The target is uronate isomerase from Vibrio.

Target sequence: MTLNNTRVRELLIKMAYHRQTCLPLVDPHSHMNIARSAYRFVKIEKVMIKKMVDLFFDQNGDDFIAEHANKTGIATLGNYKEMHFMNAQLLNELKQLLRELDDANLTALISYWVAALQVENDELEKHLPQGE

Starting binder sequence: MKLKDAPPSIRGAVIQAIIRAGPNGELTPEQRKELREKVKNILKKVFGFTEEEAEEAVKSLPEFRREVIKNYPEYKQYEP

Predicted complex (target, then binder):
């Protein structure tokens, strides 16, 4: 696995930043379907980041990703409609990465998680309040 | 296209839906309908399938699910 490590590292930084901006909206103990979907998305994202860091960094990858995500900025999303939009943007970038991969095992693994993220964002969409 | 013959990306994505729906036992008719719709949606949104292409692919979903369940220990990375 040697192809396009810079591209993957940049995407991981974006994922970590995205996860940070979503944290005020997640609540693992909520009875609301929308809050649970938001939580599951972020939880899957955390697992995916860890697995990809282990694959694409020799050492100190967790610290590198966290440091650069913090330098991107400290923004927080104000509502689930914003989260849904940002999730969709992230999913588009992940789908683009899938088209660039040439390792069958890595492609299958990443596709597994991208499908999981897509399912949770679709669930989030179902429960969005009407309006913009 | 039959799902067992699909590229690794498509197989990986469909395996996720199968494991999430329940990797053991028989699915009820309602669960099967839900699984078909989720797989079609993944194919369309992630891989750009048309409705017709997605419908054709999910015809092989029961066969593919049986193979995935047979090898379930290998896919035990299911999220809660």
């Amino acid at each position: 696995m040697t192809l396009n490590n810079t591209r993957v590292r940049e995407l991981l930084i974006k994922m970590a930043y995205h996860r940070q901006t979503c944290l005020p909206l997640v609540d693992p103990h909520s009875h609301m379907n929308i809050a649970r979907s938001a939580y599951r998305f972020v939880k899957i994202e955390k697992v995916m980041i860890k697995k990809m860091v282990d694959l694409f960094f020799d050492q100190n990858g967790d610290d590198f990703i966290a440091e650069h995500a913090n330098k991107t900025g400290i923004a927080t999303l104000g509502n689930y409609k914003e989260m849904h939009f940002m999730n969709a943007q992230l999913l588009n970038e992940l789908k683009q990465l899938l088209r660039e991969l040439d390792d069958a095992n890595l492609t299958a693994l990443i596709s597994y998680w991208v499908a999981a993220l897509q399912v949770e964002n679709d669930e989030l969409e179902k429960h969005l309040p009407q309006g913009e | 296209m039959k799902l067992k013959d699909a590229p690794p990306s498509i197989r990986g994505a469909v395996i996720q839906a199968i494991i999430r729906a329940g990797p053991n036992g028989e699915l009820t008719p309602e669960q099967r309908k839900e699984l078909r719709e989720k797989v079609k949606n993944i194919l369309k949104k992630v891989f750009g399938f048309t409705e017709e292409e997605a419908e054709e692919a999910v015809k092989s979903l029961p066969e593919f699910r049986r193979e995935v369940i047979k090898n379930y220990p290998e896919y035990k990375q299911y999220e809660p």

All structures and effects described here come from computational prediction, and none has been measured.

## Variant 1: position 38

The first substitution is K to R at position 38, in the binder's second helix, where lysine has no lasting contact with the target. It is predicted to strengthen binding, and the variant becomes the template, the design on which further substitutions are made.

R38 rests against target V119 and forms a salt bridge with E123, probably because arginine reaches farther and offers a broader charged group. Binder R20 also gains contact with V119, while binder N41 loses a hydrogen bond to target D122.

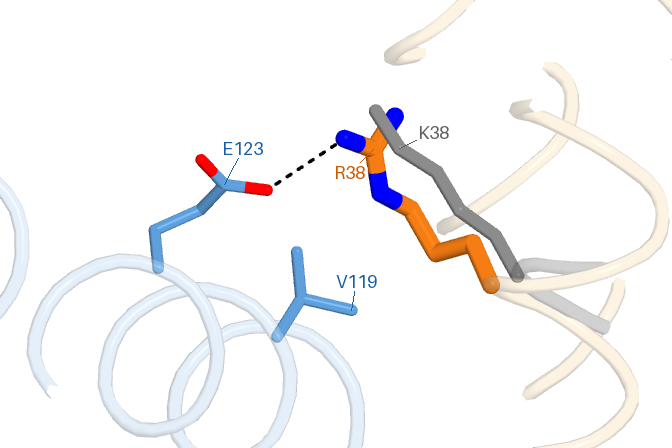
K to R at position 38 with target V119 and E123, showing the old side chain in gray, the new one in orange and target residues in blue. The close-ups each come from a single predicted structure, whose polar contacts are dashed; only those that persist from model to model count as bonds in the text.

## Variant 2: positions 13 and 80

A to L at position 13 is combined with P to M at position 80. A13, in the first helix, grazes target S111, Y112 and A115, while the terminal P80 lies against I44, V47 and Y112. The variant is a much poorer predicted binder.

It has no reliable placement on the target. Leucine may crowd the interface, or methionine may fit less well than the compact proline ring, but the effects cannot be separated.

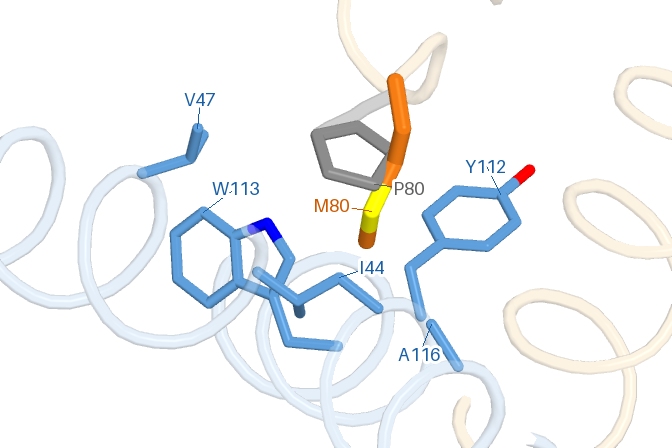
P to M at position 80, with target I44, V47, Y112, W113 and A116.

## Variant 3: position 20

R to Q at position 20 replaces a first-helix residue that touches target V119 and pairs with E120, though it lies near the like-charged R40. The substitution is predicted to weaken binding greatly.

No dependable pose emerges. Neutral glutamine cannot form the salt bridge, which seems to matter more than any repulsion from R40.

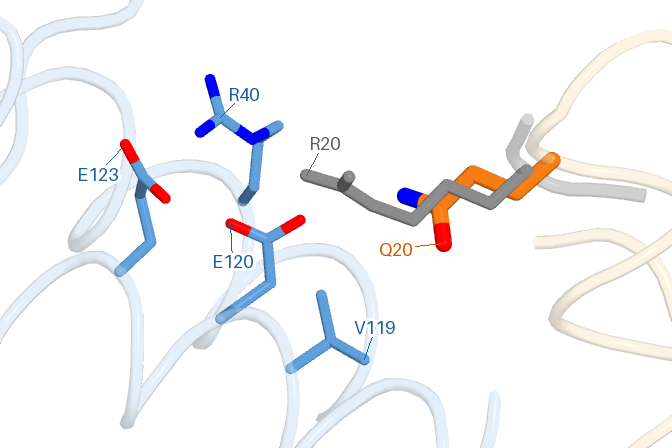
R to Q at position 20, with target R40, V119, E120 and E123.

## Variant 4: position 13

A to E at position 13 puts a charge where alanine lightly touches target S111, Y112 and A115. The result is a poorer predicted binder.

The binder adopts a different pose, with E13 forming a salt bridge to target R99. The original arrangement probably cannot accommodate a larger, charged side chain here.

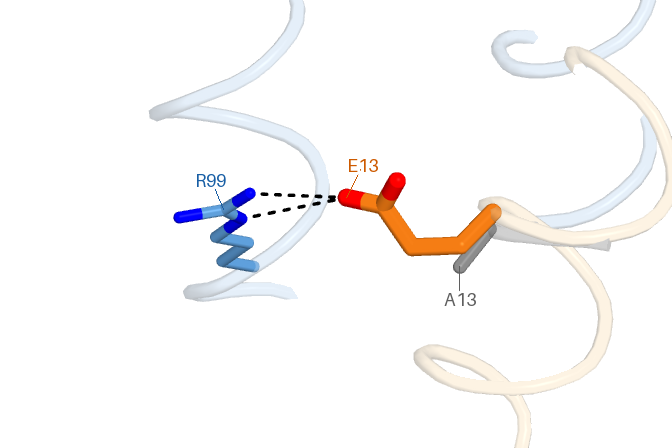
A to E at position 13 with target R99, the old binder superimposed on the new pose.

## Variant 5: position 16

Q to H at position 16 alters a first-helix residue nestled against target Y112, A115 and A116. This is predicted to strengthen binding substantially, and H16 joins R38 in the template.

Histidine has the same partners, so contacts alone do not explain the gain. Its flat, rigid ring may suit this aromatic and small nonpolar surface better than a flexible amide does.

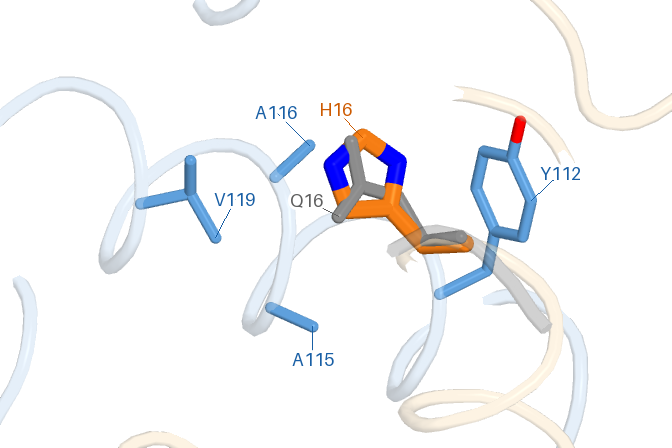
Q to H at position 16, with target Y112, A115, A116 and V119.

## Variant 6: positions 41 and 78

N to S at position 41 accompanies Y to V at position 78. N41, in the second helix, just reaches target D122, and Y78, in the third, leans on L109 and Y112. Together the substitutions are predicted to weaken binding sharply.

The complex cannot be modelled with confidence. Losing the large aromatic ring is a plausible cause, although serine may contribute.

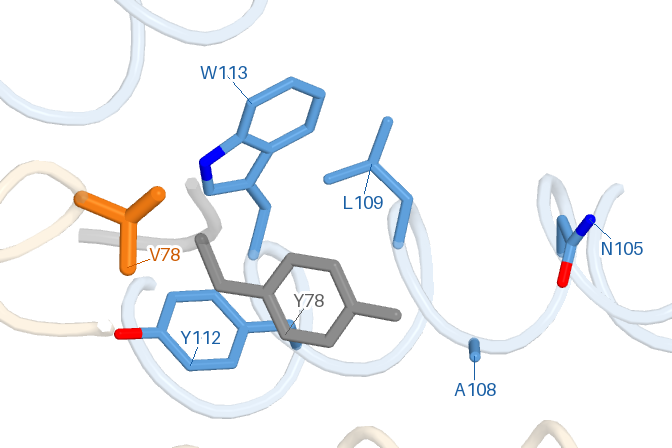
Y to V at position 78, with target N105, A108, L109, Y112 and W113.

## Variant 7: position 46

V to A at position 46 trims a second-helix side chain that sits against target K95 and Q118. This variant is a far poorer predicted binder.

A46 keeps no stable contact. Binder R38 loses V119 and E123, and I42 loses A115, while Y78 and P80 gain contacts with target W113 and K43, respectively. Valine's branched bulk probably helps seat the whole second helix.

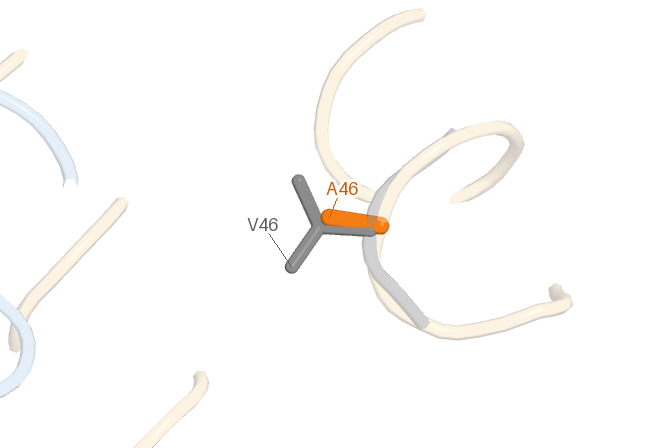
V to A at position 46, with the old binder superimposed on the new pose and no target residue near enough to draw.

## Variant 8: positions 19 and 77

I to V at position 19 comes with Q to E at position 77. I19, in the first helix, skims target Y112, and Q77, in the third, skims K51. The pair gives a better predicted binder, and both substitutions enter the template.

V19 still brushes Y112, and E77 brushes K51 and L109. Glutamate may benefit from the nearby positive charge, but no salt bridge appears and neither substitution can be credited alone.

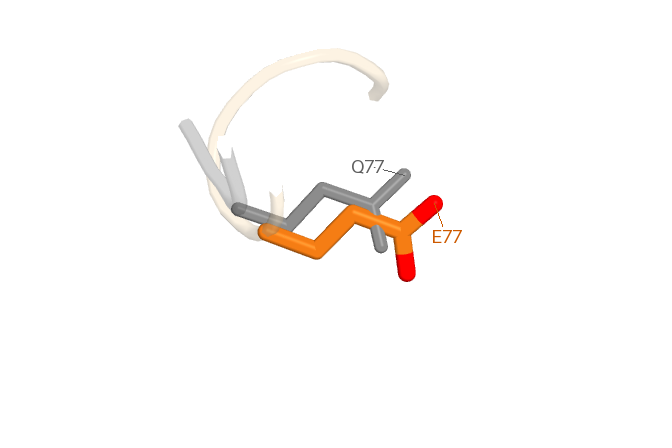
Q to E at position 77, with no target residue near enough to draw.

## Variant 9: positions 9 and 78

S to N at position 9 is paired with Y to F at position 78. S9, in the first helix, makes a backbone hydrogen bond with target S111. Y78 now contacts A108, L109 and Y112 and makes a backbone hydrogen bond with W113. The combination is predicted to weaken binding markedly.

Both hydrogen bonds persist, N9 and binder P8 gain contact with target T107, and F78 loses A108. These modest shifts do not explain so large an effect, which could arise from the bulkier asparagine or the missing tyrosine hydroxyl.

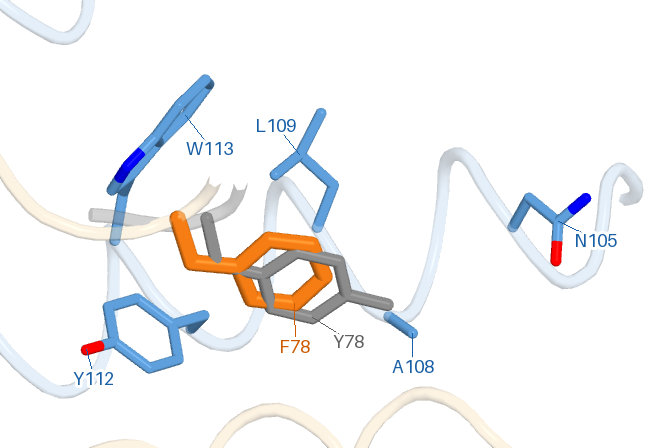
Y to F at position 78, with target N105, A108, L109, Y112 and W113.

## Variant 10: position 12

G to V at position 12 adds a side chain where the first helix lightly meets target A108, S111 and Y112. A much poorer predicted binder results.

V12 presses on A108 and Y112, but binder P8, S9 and I15 lose their contacts with target A104, S111 and Y112, respectively. Binder V46 gains V114, and E34 nears the like-charged target E123. The added bulk likely wedges the first helix away.

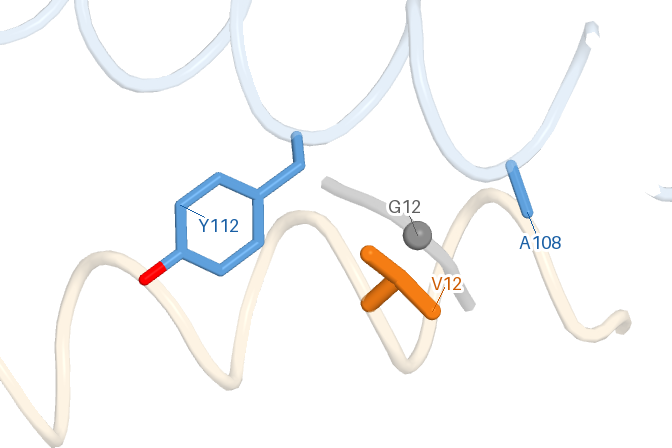
G to V at position 12, with target A108 and Y112.

## Variant 11: position 16

H to N at position 16 removes the ring lying against target Y112, A115 and A116. It is predicted to weaken binding considerably.

N16 keeps those partners and binder N41 regains its hydrogen bond, but R38 loses its salt bridge and Y78 loses target A108. Since glutamine also fares worse than histidine, the ring probably fills this site better than either amide.

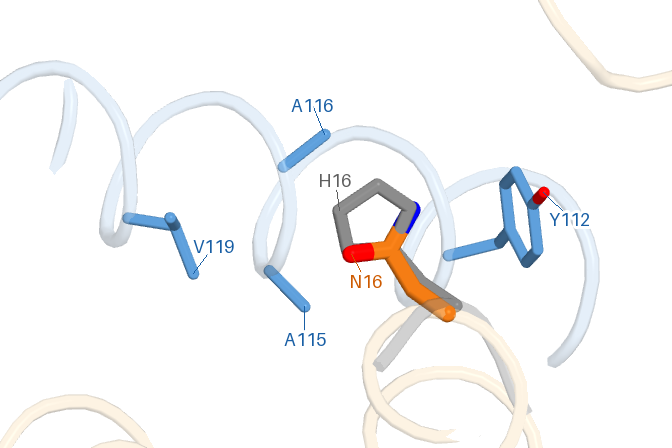
H to N at position 16, with target Y112, A115, A116 and V119.

## Variant 12: position 45

K to R at position 45 changes a well-connected second-helix residue. The lysine lies along target Q118 and D122, forms salt bridges with D122 and E125, and makes a backbone hydrogen bond with K95. The variant is a poorer predicted binder.

R45 retains these interactions except the close packing against D122, while binder P8 gains target T107 and N41 bonds to D122. The reason is unclear, though the slimmer lysine may fit more snugly.

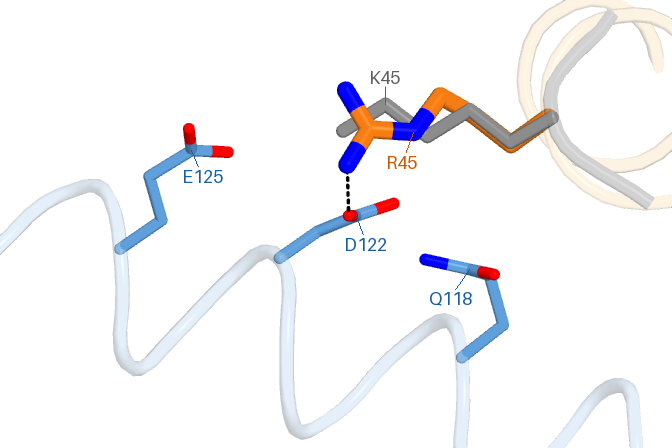
K to R at position 45, with target Q118, D122 and E125.

## Variant 13: positions 20 and 41

R to I at position 20 is made alongside N to L at position 41. R20 engages target V119 and E120, whereas N41 hardly reaches D122. The pair is predicted to weaken binding severely.

I20 has no persistent partner. L41 meets D122 and binder A13 meets S111, but R38 loses its salt bridge and Y78 loses target A108 and W113. Removing R20 could account for this, as in variant 3, although leucine beside an acid may also be unfavorable.

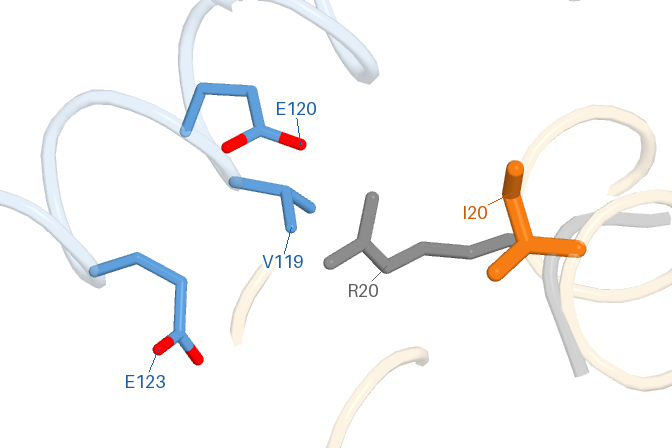
R to I at position 20, with target V119, E120 and E123.

## Variant 14: position 20

R to A at position 20 shortens the side chain that spans target V119 and E120 near R40. This makes a far poorer predicted binder.

Its placement is uncertain. Polar, branched and small replacements have all fared badly, suggesting that the site needs arginine's reach and positive charge.

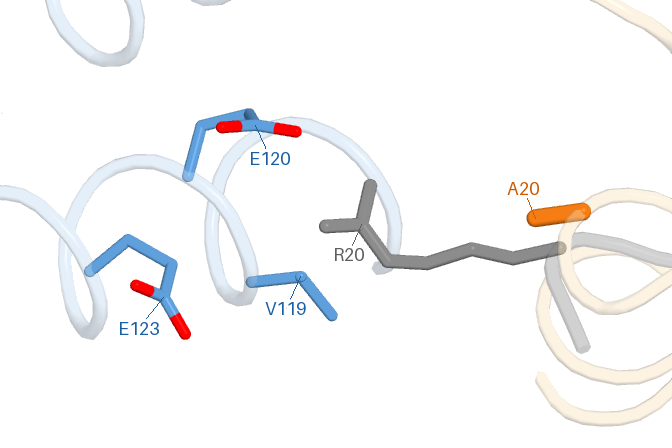
R to A at position 20, with target V119, E120 and E123.

## Variant 15: position 8

P to I at position 8 replaces the proline that touches target A104 from the start of the first helix. Predicted binding is essentially unchanged, and the template keeps proline.

I8 contacts T107 and A108 instead, and binder V46 gains target V114. One nonpolar contact apparently compensates for another at this edge.

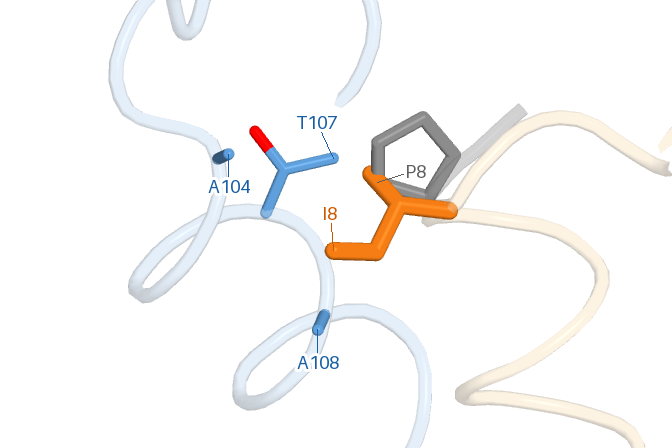
P to I at position 8, with target A104, T107 and A108.

## Variant 16: position 13

A to P at position 13 places a ring within the first helix, where alanine grazes target S111, Y112 and A115. It is predicted to weaken binding drastically.

No convincing pose is found. Proline lacks the backbone hydrogen that a helix needs and may distort it. With the leucine and glutamate variants, this suggests a preference for a small, helix-favoring residue.

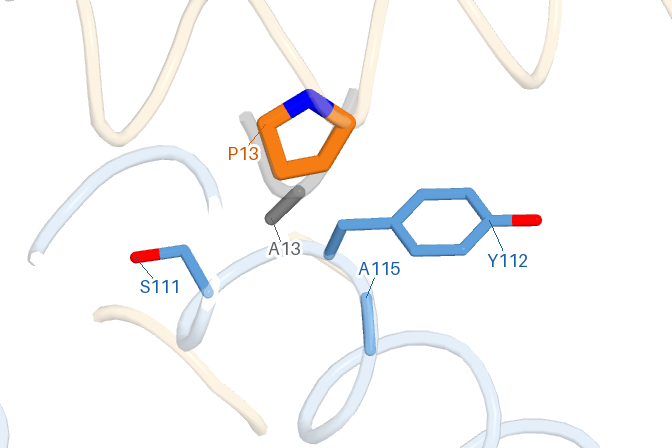
A to P at position 13, with target S111, Y112 and A115.

## Variant 17: position 12

G to E at position 12 introduces an acid where glycine lies close to target A108, S111 and Y112. The variant is a much poorer predicted binder.

E12 touches A108, and the surrounding contacts shift just as with valine, including the losses at binder P8, S9 and I15. That two such different side chains act alike points to lack of space.

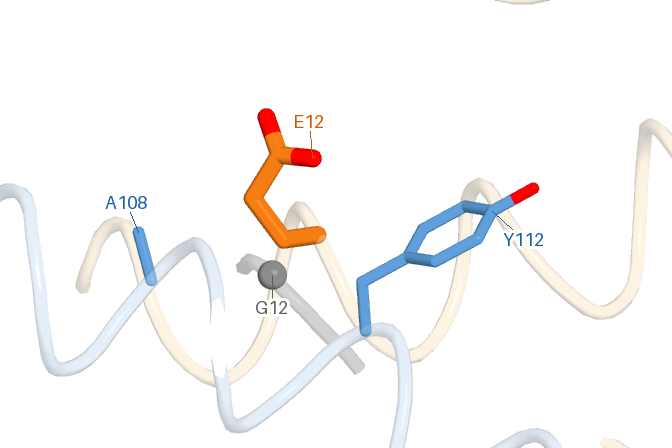
G to E at position 12, with target A108 and Y112.

## The final design

The best design is variant 8, which carries H16, V19, R38 and E77. It is a far better predicted binder than the starting design, with a confidently modelled interface.

Final sequence: MKLKDAPPSIRGAVIHAIVRAGPNGELTPEQRKELRERVKNILKKVFGFTEEEAEEAVKSLPEFRREVIKNYPEYKEYEP

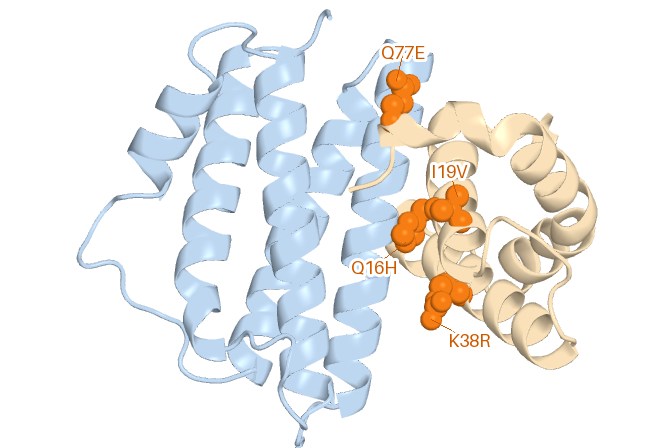
The final complex, with the target in pale blue, the binder in pale orange and side chains that differ from the start as orange spheres.

## What the target favors

The predictions favor close, largely nonpolar packing around target Y112. The binder's first helix supplies I15 and the ring of H16, with S9 bonding to target S111. Glycine at position 12 and alanine at 13 appear to permit this close approach, whereas position 8 accepts proline or isoleucine. Binder Y78 and P80 extend the interface and are best retained, although each was changed only alongside another residue.

Along the target's acidic stretch, the predictions favor long, positive side chains: binder R20 for E120, R38 for E123, and K45, rather than arginine, for D122 and E125. Branched nonpolar residues support them, with binder I42 against target A115 and V119, and V46 against K95 and Q118.

The changes to avoid are added bulk at binder positions 12 and 13, an amide at 16, loss of charge at 20 and a smaller side chain at 46. A new contact is seldom favored when it displaces established ones.